Designing a small binder for a Pseudomonas lytic transglycosylase

This site poses a problem of mixed chemistry: aliphatic and aromatic side chains lie among arginines and exposed backbone, so a binder must cover nonpolar surface while accommodating charges and hydrogen-bonding groups. The target is a lytic transglycosylase subunit from Pseudomonas, possibly a single domain of it, and the binder is a three-helix miniprotein of 78 residues. All structures and effects on binding described here come from computation, not experiment.

Target sequence: MLFAIALQESGARLRGHLMPWPWTLNVAGKPQRFARRDEACAALKQALIRHDPKRIDVGLGQTNLGYHPDRYHSACEALDPRANLAVTAALLRAHYADSGDWAVAAGRYHRPAGGKPAARYRRQFSQHWQRVQAVVASPRGPQP

Starting binder: DDDLADELGIDRDDVREFIRDMLEFIKALVKESPKDDEEVKRKVRLIRRILIEIAEEFGVPADEIRREFRKFERSLRR

Backbone model:
Amino acid sequence: MLFAIALQESGARLRGHLMPWPWTLNVAGKPQRFARRDEACAALKQALIRHDPKRIDVGLGQTNLGYHPDRYHSACEALDPRANLAVTAALLRAHYADSGDWAVAAGRYHRPAGGKPAARYRRQFSQHWQRVQAVVASPRGPQP
Amino acid sequence: DDDLADELGIDRDDVREFIRDMLEFIKALVKESPKDDEEVKRKVRLIRRILIEIAEEFGVPADEIRREFRKFERSLRR
């Protein structure tokens, strides 16, 4: 489940492979990707000077820094893959406790109020999950 | 918006660092999952296969990656 969330939130292509990319920000609705962690950290610090933290999502799970201000020891810690996924898992578990369904929890992670955007996210999550299972079930070797 | 290698000029050293960070991602994935979960084991094998393909395309020695995955997969039995 966490891999499918990371693909949905921070997925990028690298030589044709869709992979979660840790060096990913969203600042005021604008996605930004960086080659290296230090570049992403510098950009994040600049974004925090210019924007409300509620407009900034960071890392593999795209944790919102404004709505989750106490989850990290520093803003750039949110870029760390282990720290980011631990926070993402904790937030998903809270939504699962409310809904009893991991697909519903994934939708609520993206949009806590639910509704059409959460339902769309849940369908996209399920599609990513099906694609991952199809690759495992039908290995074709190292092809594009 | 297409491929990170084209957009960002990602080189061999960037790919090596990305692969190390993906190992940390996999450790976090396993830590947050039940022990002996077959679905998690399948996902780890899939990620390993993809990372080896990417490493070979960028000239990163795949034996380093296979060694790290063998070490990590062995730790899953504990």
């Amino acid at each position: 489940m966490l891999f499918a969330i990371a693909l949905q939130e921070s997925g990028a292509r690298l030589r044709g492979h869709l992979m979660p990319w840790p060096w990913t920000l969203n600042v005021a609705g604008k996605p930004q990707r960086f080659a290296r962690r230090d570049e992403a950290c510098a950009a994040l610090k600049q974004a925090l000077i210019r924007h409300d933290p509620k407009r900034i999502d960071v890392g593999l799970g795209q944790t919102n820094l404004g709505y989750h201000p106490d989850r990290y020891h520093s803003a750039c810690e949110a870029l760390d893959p282990r720290a980011n996924l631990a926070v993402t898992a904790a937030l998903l578990r809270a939504h699962y406790a409310d809904s009893g369904d991991w697909a519903v929890a994934a939708g609520r992670y993206h949009r806590p109020a639910g509704g059409k955007p959460a339902a769309r996210y849940r369908r996209q999550f399920s599609q990513h999950w099906q694609r991952v299972q199809a690759v495992v079930a039908s290995p074709r070797g190292p092809q594009p | 918006d297409d491929d990170l290698a084209d957009e960002l000029g990602i080189d061999r050293d960037d790919v090596r660092e990305f692969i190390r960070d993906m190992l940390e991602f996999i450790k976090a994935l396993v830590k947050e999952s039940p022990k002996d979960d077959e679905e998690v084991k399948r996902k780890v094998r899939l990620i390993r296969r993809i990372l080896i393909e990417i490493a070979e395309e960028f000239g990163v020695p795949a034996d380093e990656i296979r060694r790290e995955f063998r070490k990590f997969e062995r730790s899953l039995r504990r």

Substitutions always refer to the binder, and each trial is made on, and compared with, the running best.

Q: Trial 1 makes p.Leu4Met + p.Glu7Trp + p.Arg49Leu, in helices 1 and 3. What happens?

A: Computed binding goes down, and the starting design stays. Binder Leu4 originally rests against target Ala12, Trp21 and Arg33, while Glu7 and Arg49 contribute little contact. The variant cannot be placed reliably, so its new contacts and the cause of the decline are unknown.

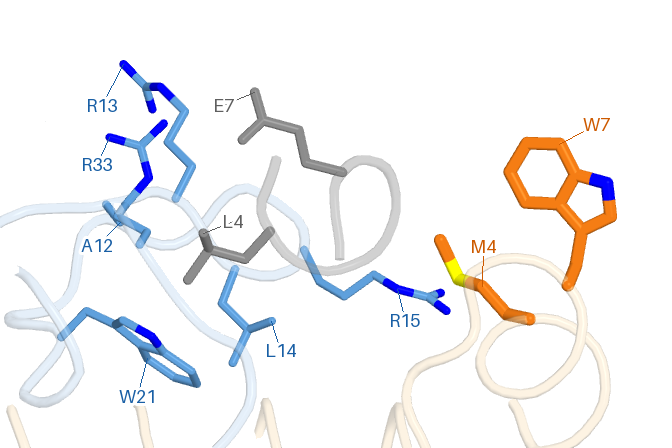
Substitutions p.Leu4Met + p.Glu7Trp, overlaid on the earlier pose near target Ala12, Trp21 and Arg33, with old side chains gray, new ones orange and target residues blue. These views use one predicted model apiece and draw its polar contacts as dashes; only those that persist from model to model count as bonds in the text.

Q: How does trial 2, p.Leu8Met + p.Phe25His + p.Lys43His, fare?

A: It is predicted to diminish binding and is dropped. Binder Leu8 starts against target Arg33, Phe34 and Ala35, Lys43 against target Trp129, and Phe25 among target Phe3, Ala6, Leu60 and Leu85. A polar histidine may suit that last, greasy patch poorly, but the pose is uncertain and no substitution is isolated.

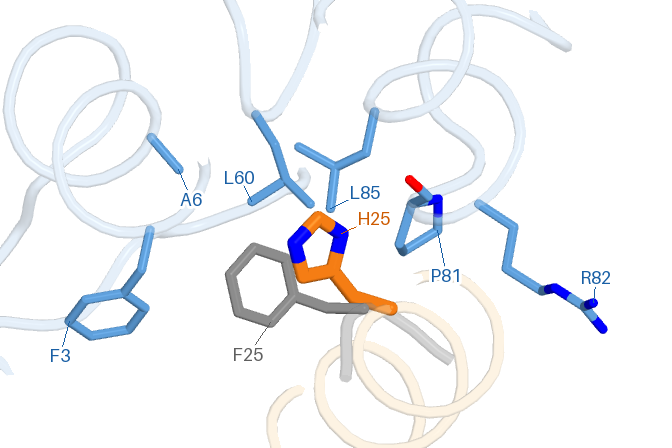
Substitution p.Phe25His, overlaid on the earlier pose near target Phe3, Ala6, Leu60 and Leu85.

Q: Trial 3 shortens side chains with p.Phe25Leu + p.Ile50Val + p.Glu53Asp. What follows?

A: The set is predicted to be neutral and is not kept. The original binder Ile50 touches target His17 and Met19, and Glu53 touches His17. With no dependable pose for the variant, this is weak evidence that smaller residues fit.

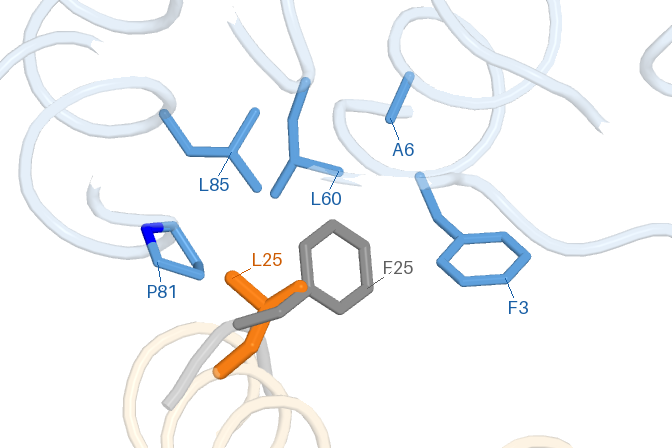
Substitution p.Phe25Leu beside target Phe3, Ala6, Leu60 and Leu85.

Q: What does reversing a helix 3 charge with p.Lys43Glu do in trial 4?

A: It is predicted to boost binding and becomes the running best. The lysine lies against target Trp129, whereas the glutamate meets target Phe3. Binder Glu39 also gains a hydrogen bond to the target's Met1 backbone, although binder Glu32 loses contact with target Leu2. Acidic groups plausibly suit the backbone amides at the target's amino end.

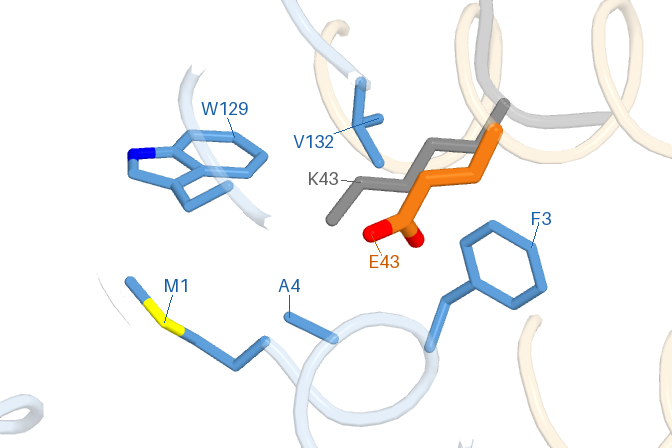
Substitution p.Lys43Glu near target Met1, Phe3 and Trp129.

Q: Trial 5 places p.Ile10Trp in the loop after helix 1. With what result?

A: Computed binding goes up, and the tryptophan is carried forward. The isoleucine touches target Trp21 and Ala35; the tryptophan spans target Leu14 and Trp21. Binder Leu4 and Leu8 gain contacts with Leu14 and Trp21, respectively, while binder Phe58 loses Leu14. The broad ring probably helps knit this hydrophobic cluster together.

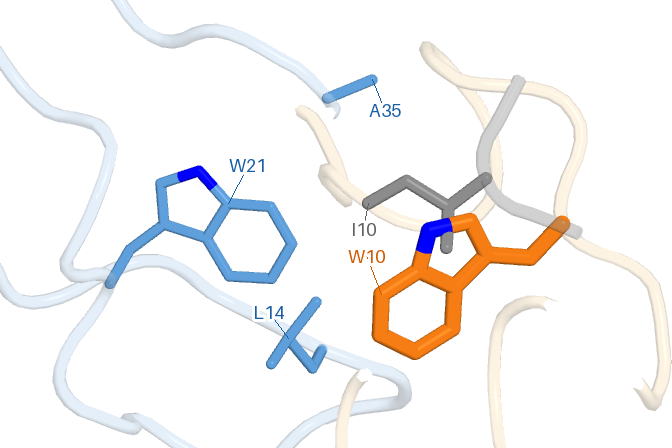
Substitution p.Ile10Trp beside target Leu14, Trp21 and Ala35.

Q: What comes of adding a hydroxyl to helix 2 with p.Phe25Tyr in trial 6?

A: It is predicted to destabilize the complex greatly and is discarded. Binder Phe25 nestles among target Phe3, Ala6, Pro20, Leu60 and Leu85. The hydroxyl may crowd this pocket or lack a hydrogen-bond partner, though the variant's placement is too uncertain to tell.

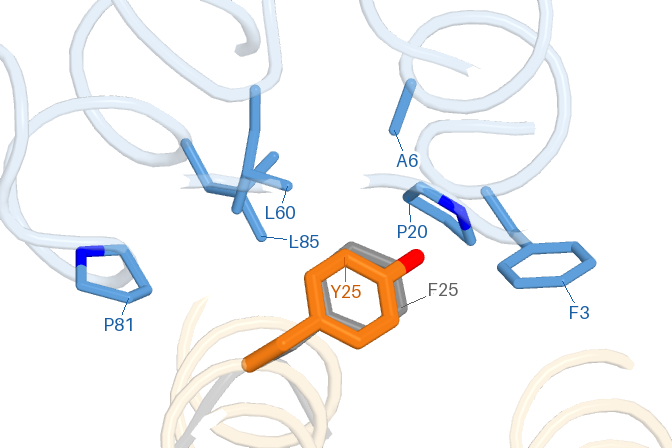
Substitution p.Phe25Tyr among target Phe3, Ala6, Pro20, Leu60 and Leu85.

Q: Trial 7 trims helix 3 with p.Ile47Ala. What is the effect?

A: Computed binding goes down sharply, so binder Ile47 stays. Both residues touch target Phe3, and nearby contacts shift only modestly. A likely inference is that a methyl group leaves space that the branched side chain fills.

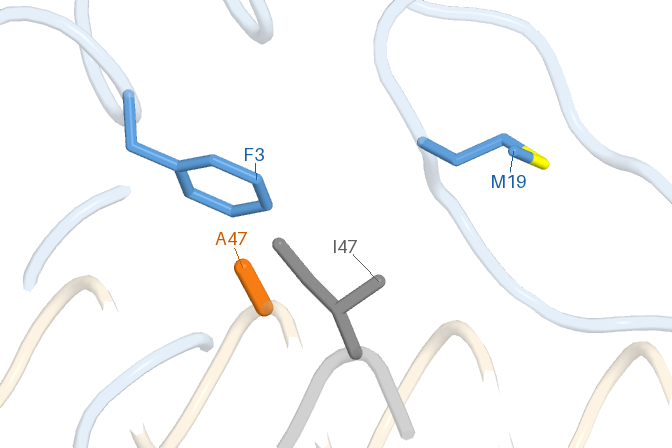
Substitution p.Ile47Ala near target Phe3 and Met19.

Q: How does p.Ile50Thr, one helical turn along, perform in trial 8?

A: It is predicted to be strongly deleterious and is rejected. Threonine keeps the isoleucine's contacts with target His17 and Met19. Elsewhere, binder Met22 loses target Pro22, and binder Glu57 loses its salt bridge to target Arg15. The local contacts do not explain so large a drop.

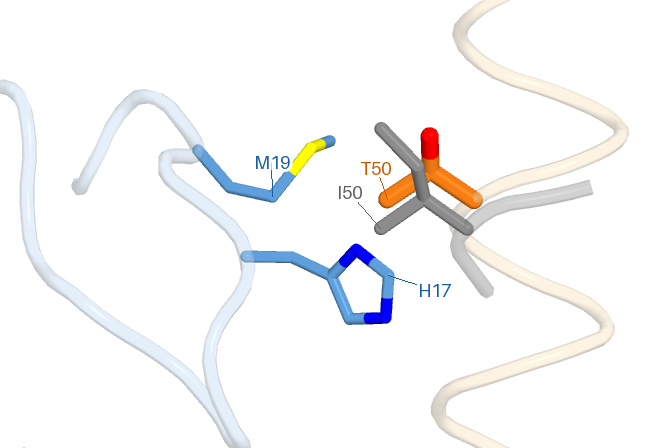
Substitution p.Ile50Thr beside target His17 and Met19.

Q: Trial 9 combines p.Pro34Leu, in the loop after helix 2, with helix 3 changes p.Leu46Tyr + p.Glu53Arg. What happens?

A: The combination is predicted to stabilize the complex, and all three are carried forward. Binder Pro34 has no lasting target contact, but leucine reaches target Met1, Leu2, Ala89, Leu92, Arg93 and Trp102. Binder Leu46 touches target Val135 and Val136, while tyrosine covers Phe3, Val132 and Val135. Binder Arg53 leans on target His17 in place of the glutamate's hydrogen bond. Wider hydrophobic coverage is a plausible cause, but no single substitution can take the credit.

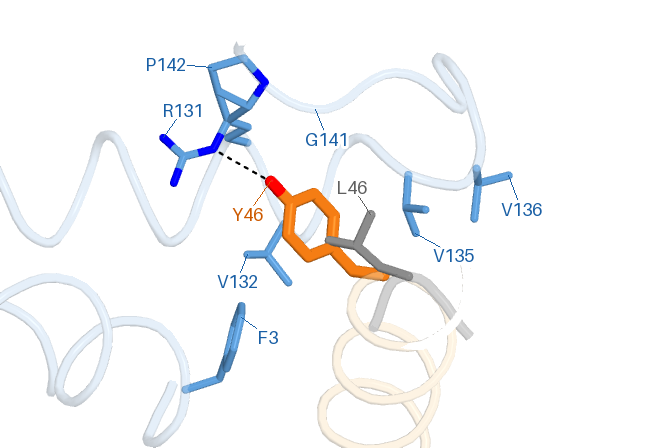
Substitution p.Leu46Tyr near target Phe3, Val132, Val135 and Val136.

Q: What does trial 10, p.Glu39Val in helix 3, bring?

A: It is predicted to diminish binding, and the glutamate remains. Binder Glu39 hydrogen-bonds to target Trp129 and the Met1 backbone, whereas valine only rests against Trp129. Losing those bonds probably accounts for the decline.

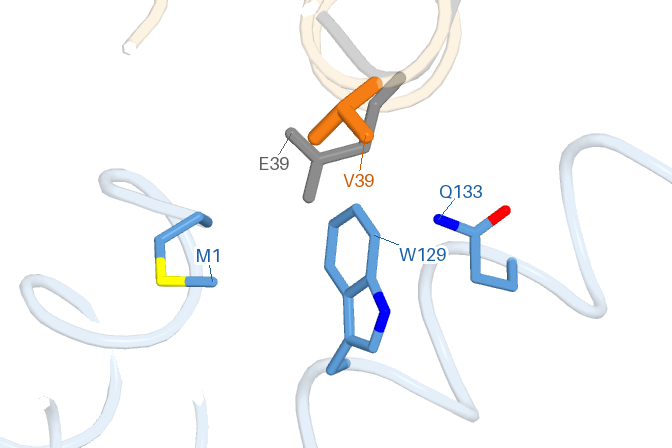
Substitution p.Glu39Val near target Met1, Trp129 and Gln133.

Q: Trial 11 tests p.Lys27Asp + p.Ser33Asn + p.Arg53Glu. How does it compare?

A: Computed binding is about the same, and the running best stands. Binder Asp27 forms a salt bridge that the lysine cannot, with target Arg82, and Glu53 regains its hydrogen bond to target His17. Binder position 33 only grazes target Arg93 either way. Possibly offsetting the gains, binder Glu24 and Lys31 approach like charges, target Asp80 and Arg82, and binder Glu43 loses its bond to the target's Phe3 backbone.

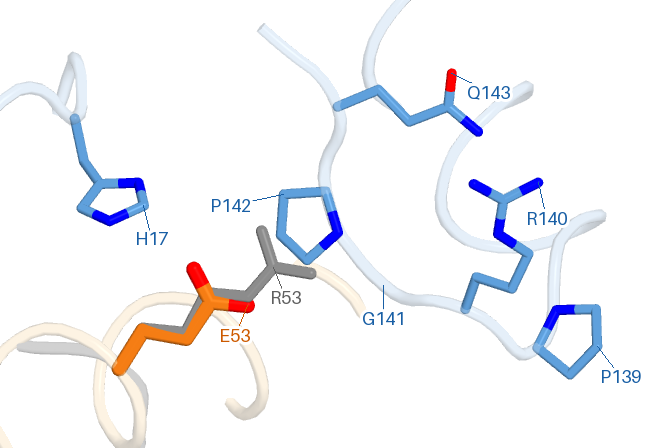
Substitution p.Arg53Glu near target His17, Pro139 and Arg140.

Q: What does enlarging a helix 3 ring with p.Tyr46Trp do in trial 12?

A: Computed binding goes down, so the tyrosine stays. Tryptophan touches the same target Phe3, Val132 and Val135, but binder Glu43 loses its hydrogen bond to the Phe3 backbone. The larger ring may disturb its neighbor's fit.

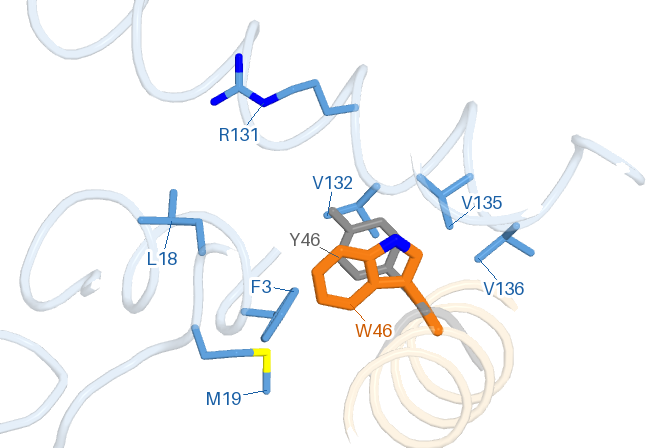
Substitution p.Tyr46Trp beside target Phe3, Val132 and Val135.

Q: Trial 13 applies p.Phe25Leu + p.Glu32Pro + p.Arg42Ser. What results?

A: The set is predicted to destabilize the complex severely and is dropped. It shrinks the binder's pocket-filling Phe25 and removes the side chains through which Glu32 pairs with target Arg93 and Arg42 hydrogen-bonds to target Gln133. Proline may also distort helix 2. No trustworthy pose emerges, and the causes cannot be separated.

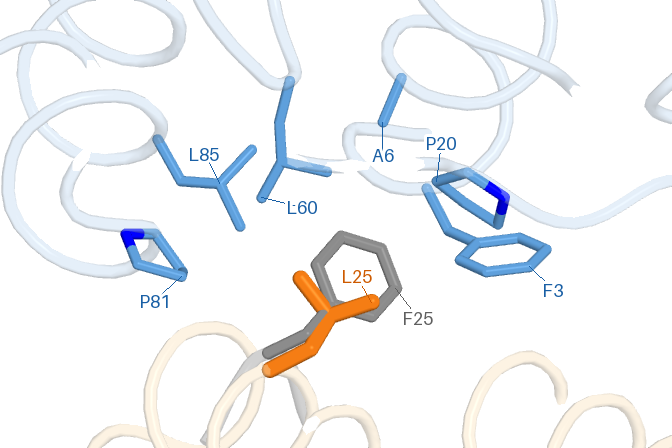
Substitution p.Phe25Leu among target Phe3, Ala6, Pro20, Leu60 and Leu85.

Q: How does trial 14, p.Ser33Asn + p.Ile50Asn + p.Phe58Tyr, turn out?

A: It is predicted to be neutral and is not adopted. Contacts are unchanged: binder position 33 brushes target Arg93, position 50 meets His17 and Met19, and position 58 meets Arg15. Since asparagine is tolerated at position 50 in this combination, polarity alone seems not to explain the threonine result.

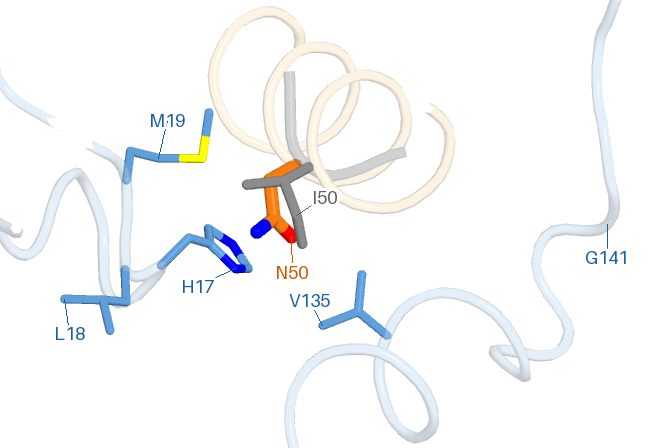
Substitution p.Ile50Asn near target His17, Leu18 and Met19.

Q: Trial 15 alters all three helices with p.Leu4Phe + p.Glu32Asp + p.Glu57Lys. What follows?

A: Computed binding hardly moves, and the running best holds. Binder Phe4 adds target Phe34 to the leucine's contacts. The shorter Asp32 keeps the salt bridge to target Arg93 but loses Leu2 and Ala86, and binder Lys57 touches target Arg15 without the glutamate's salt bridge. Gains and losses may cancel.

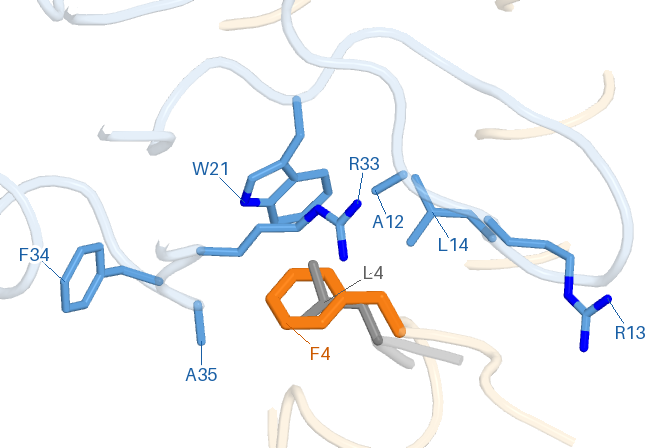
Substitution p.Leu4Phe near target Ala12, Leu14, Trp21, Arg33 and Phe34.

Q: What is the effect of p.Phe58Ile, in helix 3, in trial 16?

A: It is predicted to be neutral and is not kept. The phenylalanine lies against target Arg15, while isoleucine makes no persistent contact. That contact appears dispensable, though new salt bridges from binder Asp3 and Asp14 to target Arg15 and Arg36 may compensate.

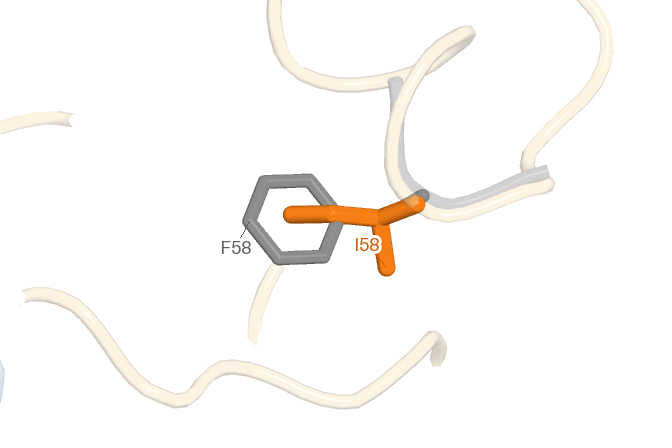
Substitution p.Phe58Ile, with the old binder overlaid on the new pose and no target residue close enough to draw.

Q: Trial 17 introduces p.Met22Phe + p.Glu39Arg + p.Arg49Glu. How does it fare?

A: It is predicted to diminish binding greatly and is discarded. Binder Phe22 keeps the methionine's contact with target Met19 and trades Pro22 for Phe3 and Pro20. Binder Arg39 lacks the glutamate's hydrogen bonds to target Met1 and Trp129, and Glu49 lacks the arginine's bond to the target's Val135 backbone. These losses could matter, though none is isolated here.

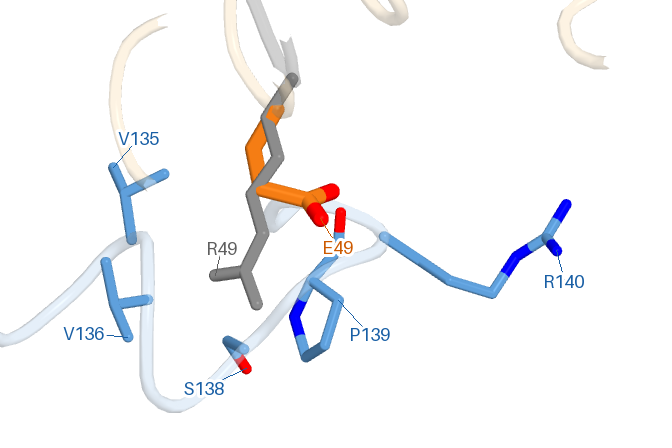
Substitution p.Arg49Glu near target Val135, Val136 and Pro139.

Q: What happens with trial 18, p.Glu39Trp + p.Tyr46Glu + p.Arg49Met, all in helix 3?

A: The set is predicted to be highly deleterious and is rejected. It replaces the binder's hydrogen-bonding Glu39 and Arg49 and puts a charge where a ring covers target Phe3, Val132 and Val135. Any of these could hurt, but the variant's position on the target is unresolved.

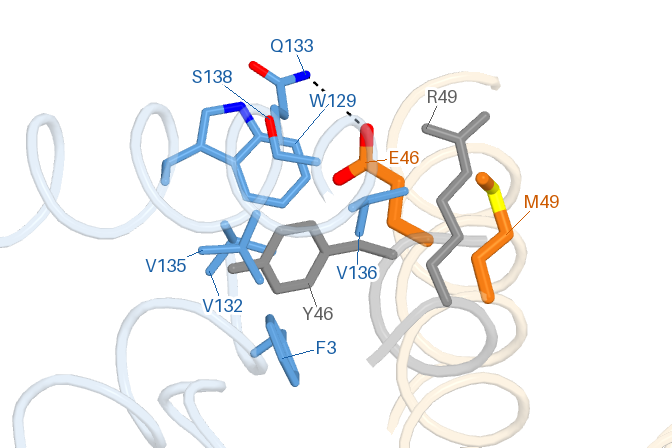
Substitutions p.Tyr46Glu + p.Arg49Met near target Phe3, Trp129, Val132 and Val135.

The overall best is the trial 9 design, carrying p.Ile10Trp + p.Pro34Leu + p.Lys43Glu + p.Leu46Tyr + p.Glu53Arg. It is predicted to bind far better than the start, with a confidently modelled interface.

Final binder: DDDLADELGWDRDDVREFIRDMLEFIKALVKESLKDDEEVKREVRYIRRILIRIAEEFGVPADEIRREFRKFERSLRR

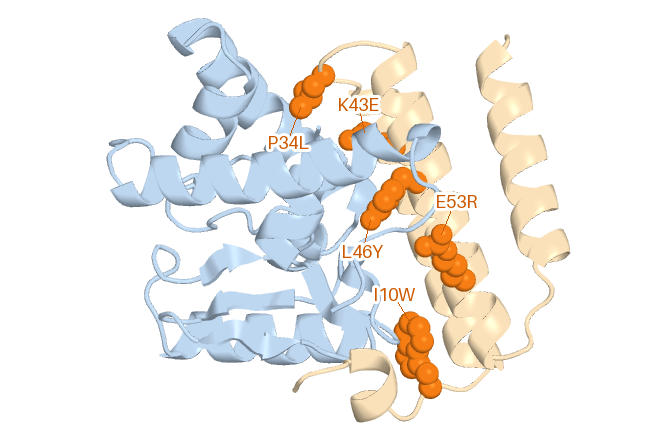
The final complex, with the target pale blue, the binder pale orange and side chains that differ from the start as orange spheres.

The predictions favor a well-filled hydrophobic interface: binder Phe25 in the pocket around target Phe3, Leu60 and Leu85, Ile47 against Phe3, and Trp10 across Leu14 and Trp21. They also favor binder Leu34 near target Leu2 and Trp102 and Tyr46 over Val132 and Val135, though these arrive together. At the target's amino end, glutamates at binder positions 39 and 43 are preferred, apparently for their backbone hydrogen bonds. Isoleucine is the safest choice at binder position 50, while positions 33, 53 and 58 seem more permissive and extra salt bridges bring no clear computed gain. The binder residues to avoid, on these predictions, are tyrosine at 25, valine at 39, tryptophan at 46, alanine at 47 and threonine at 50.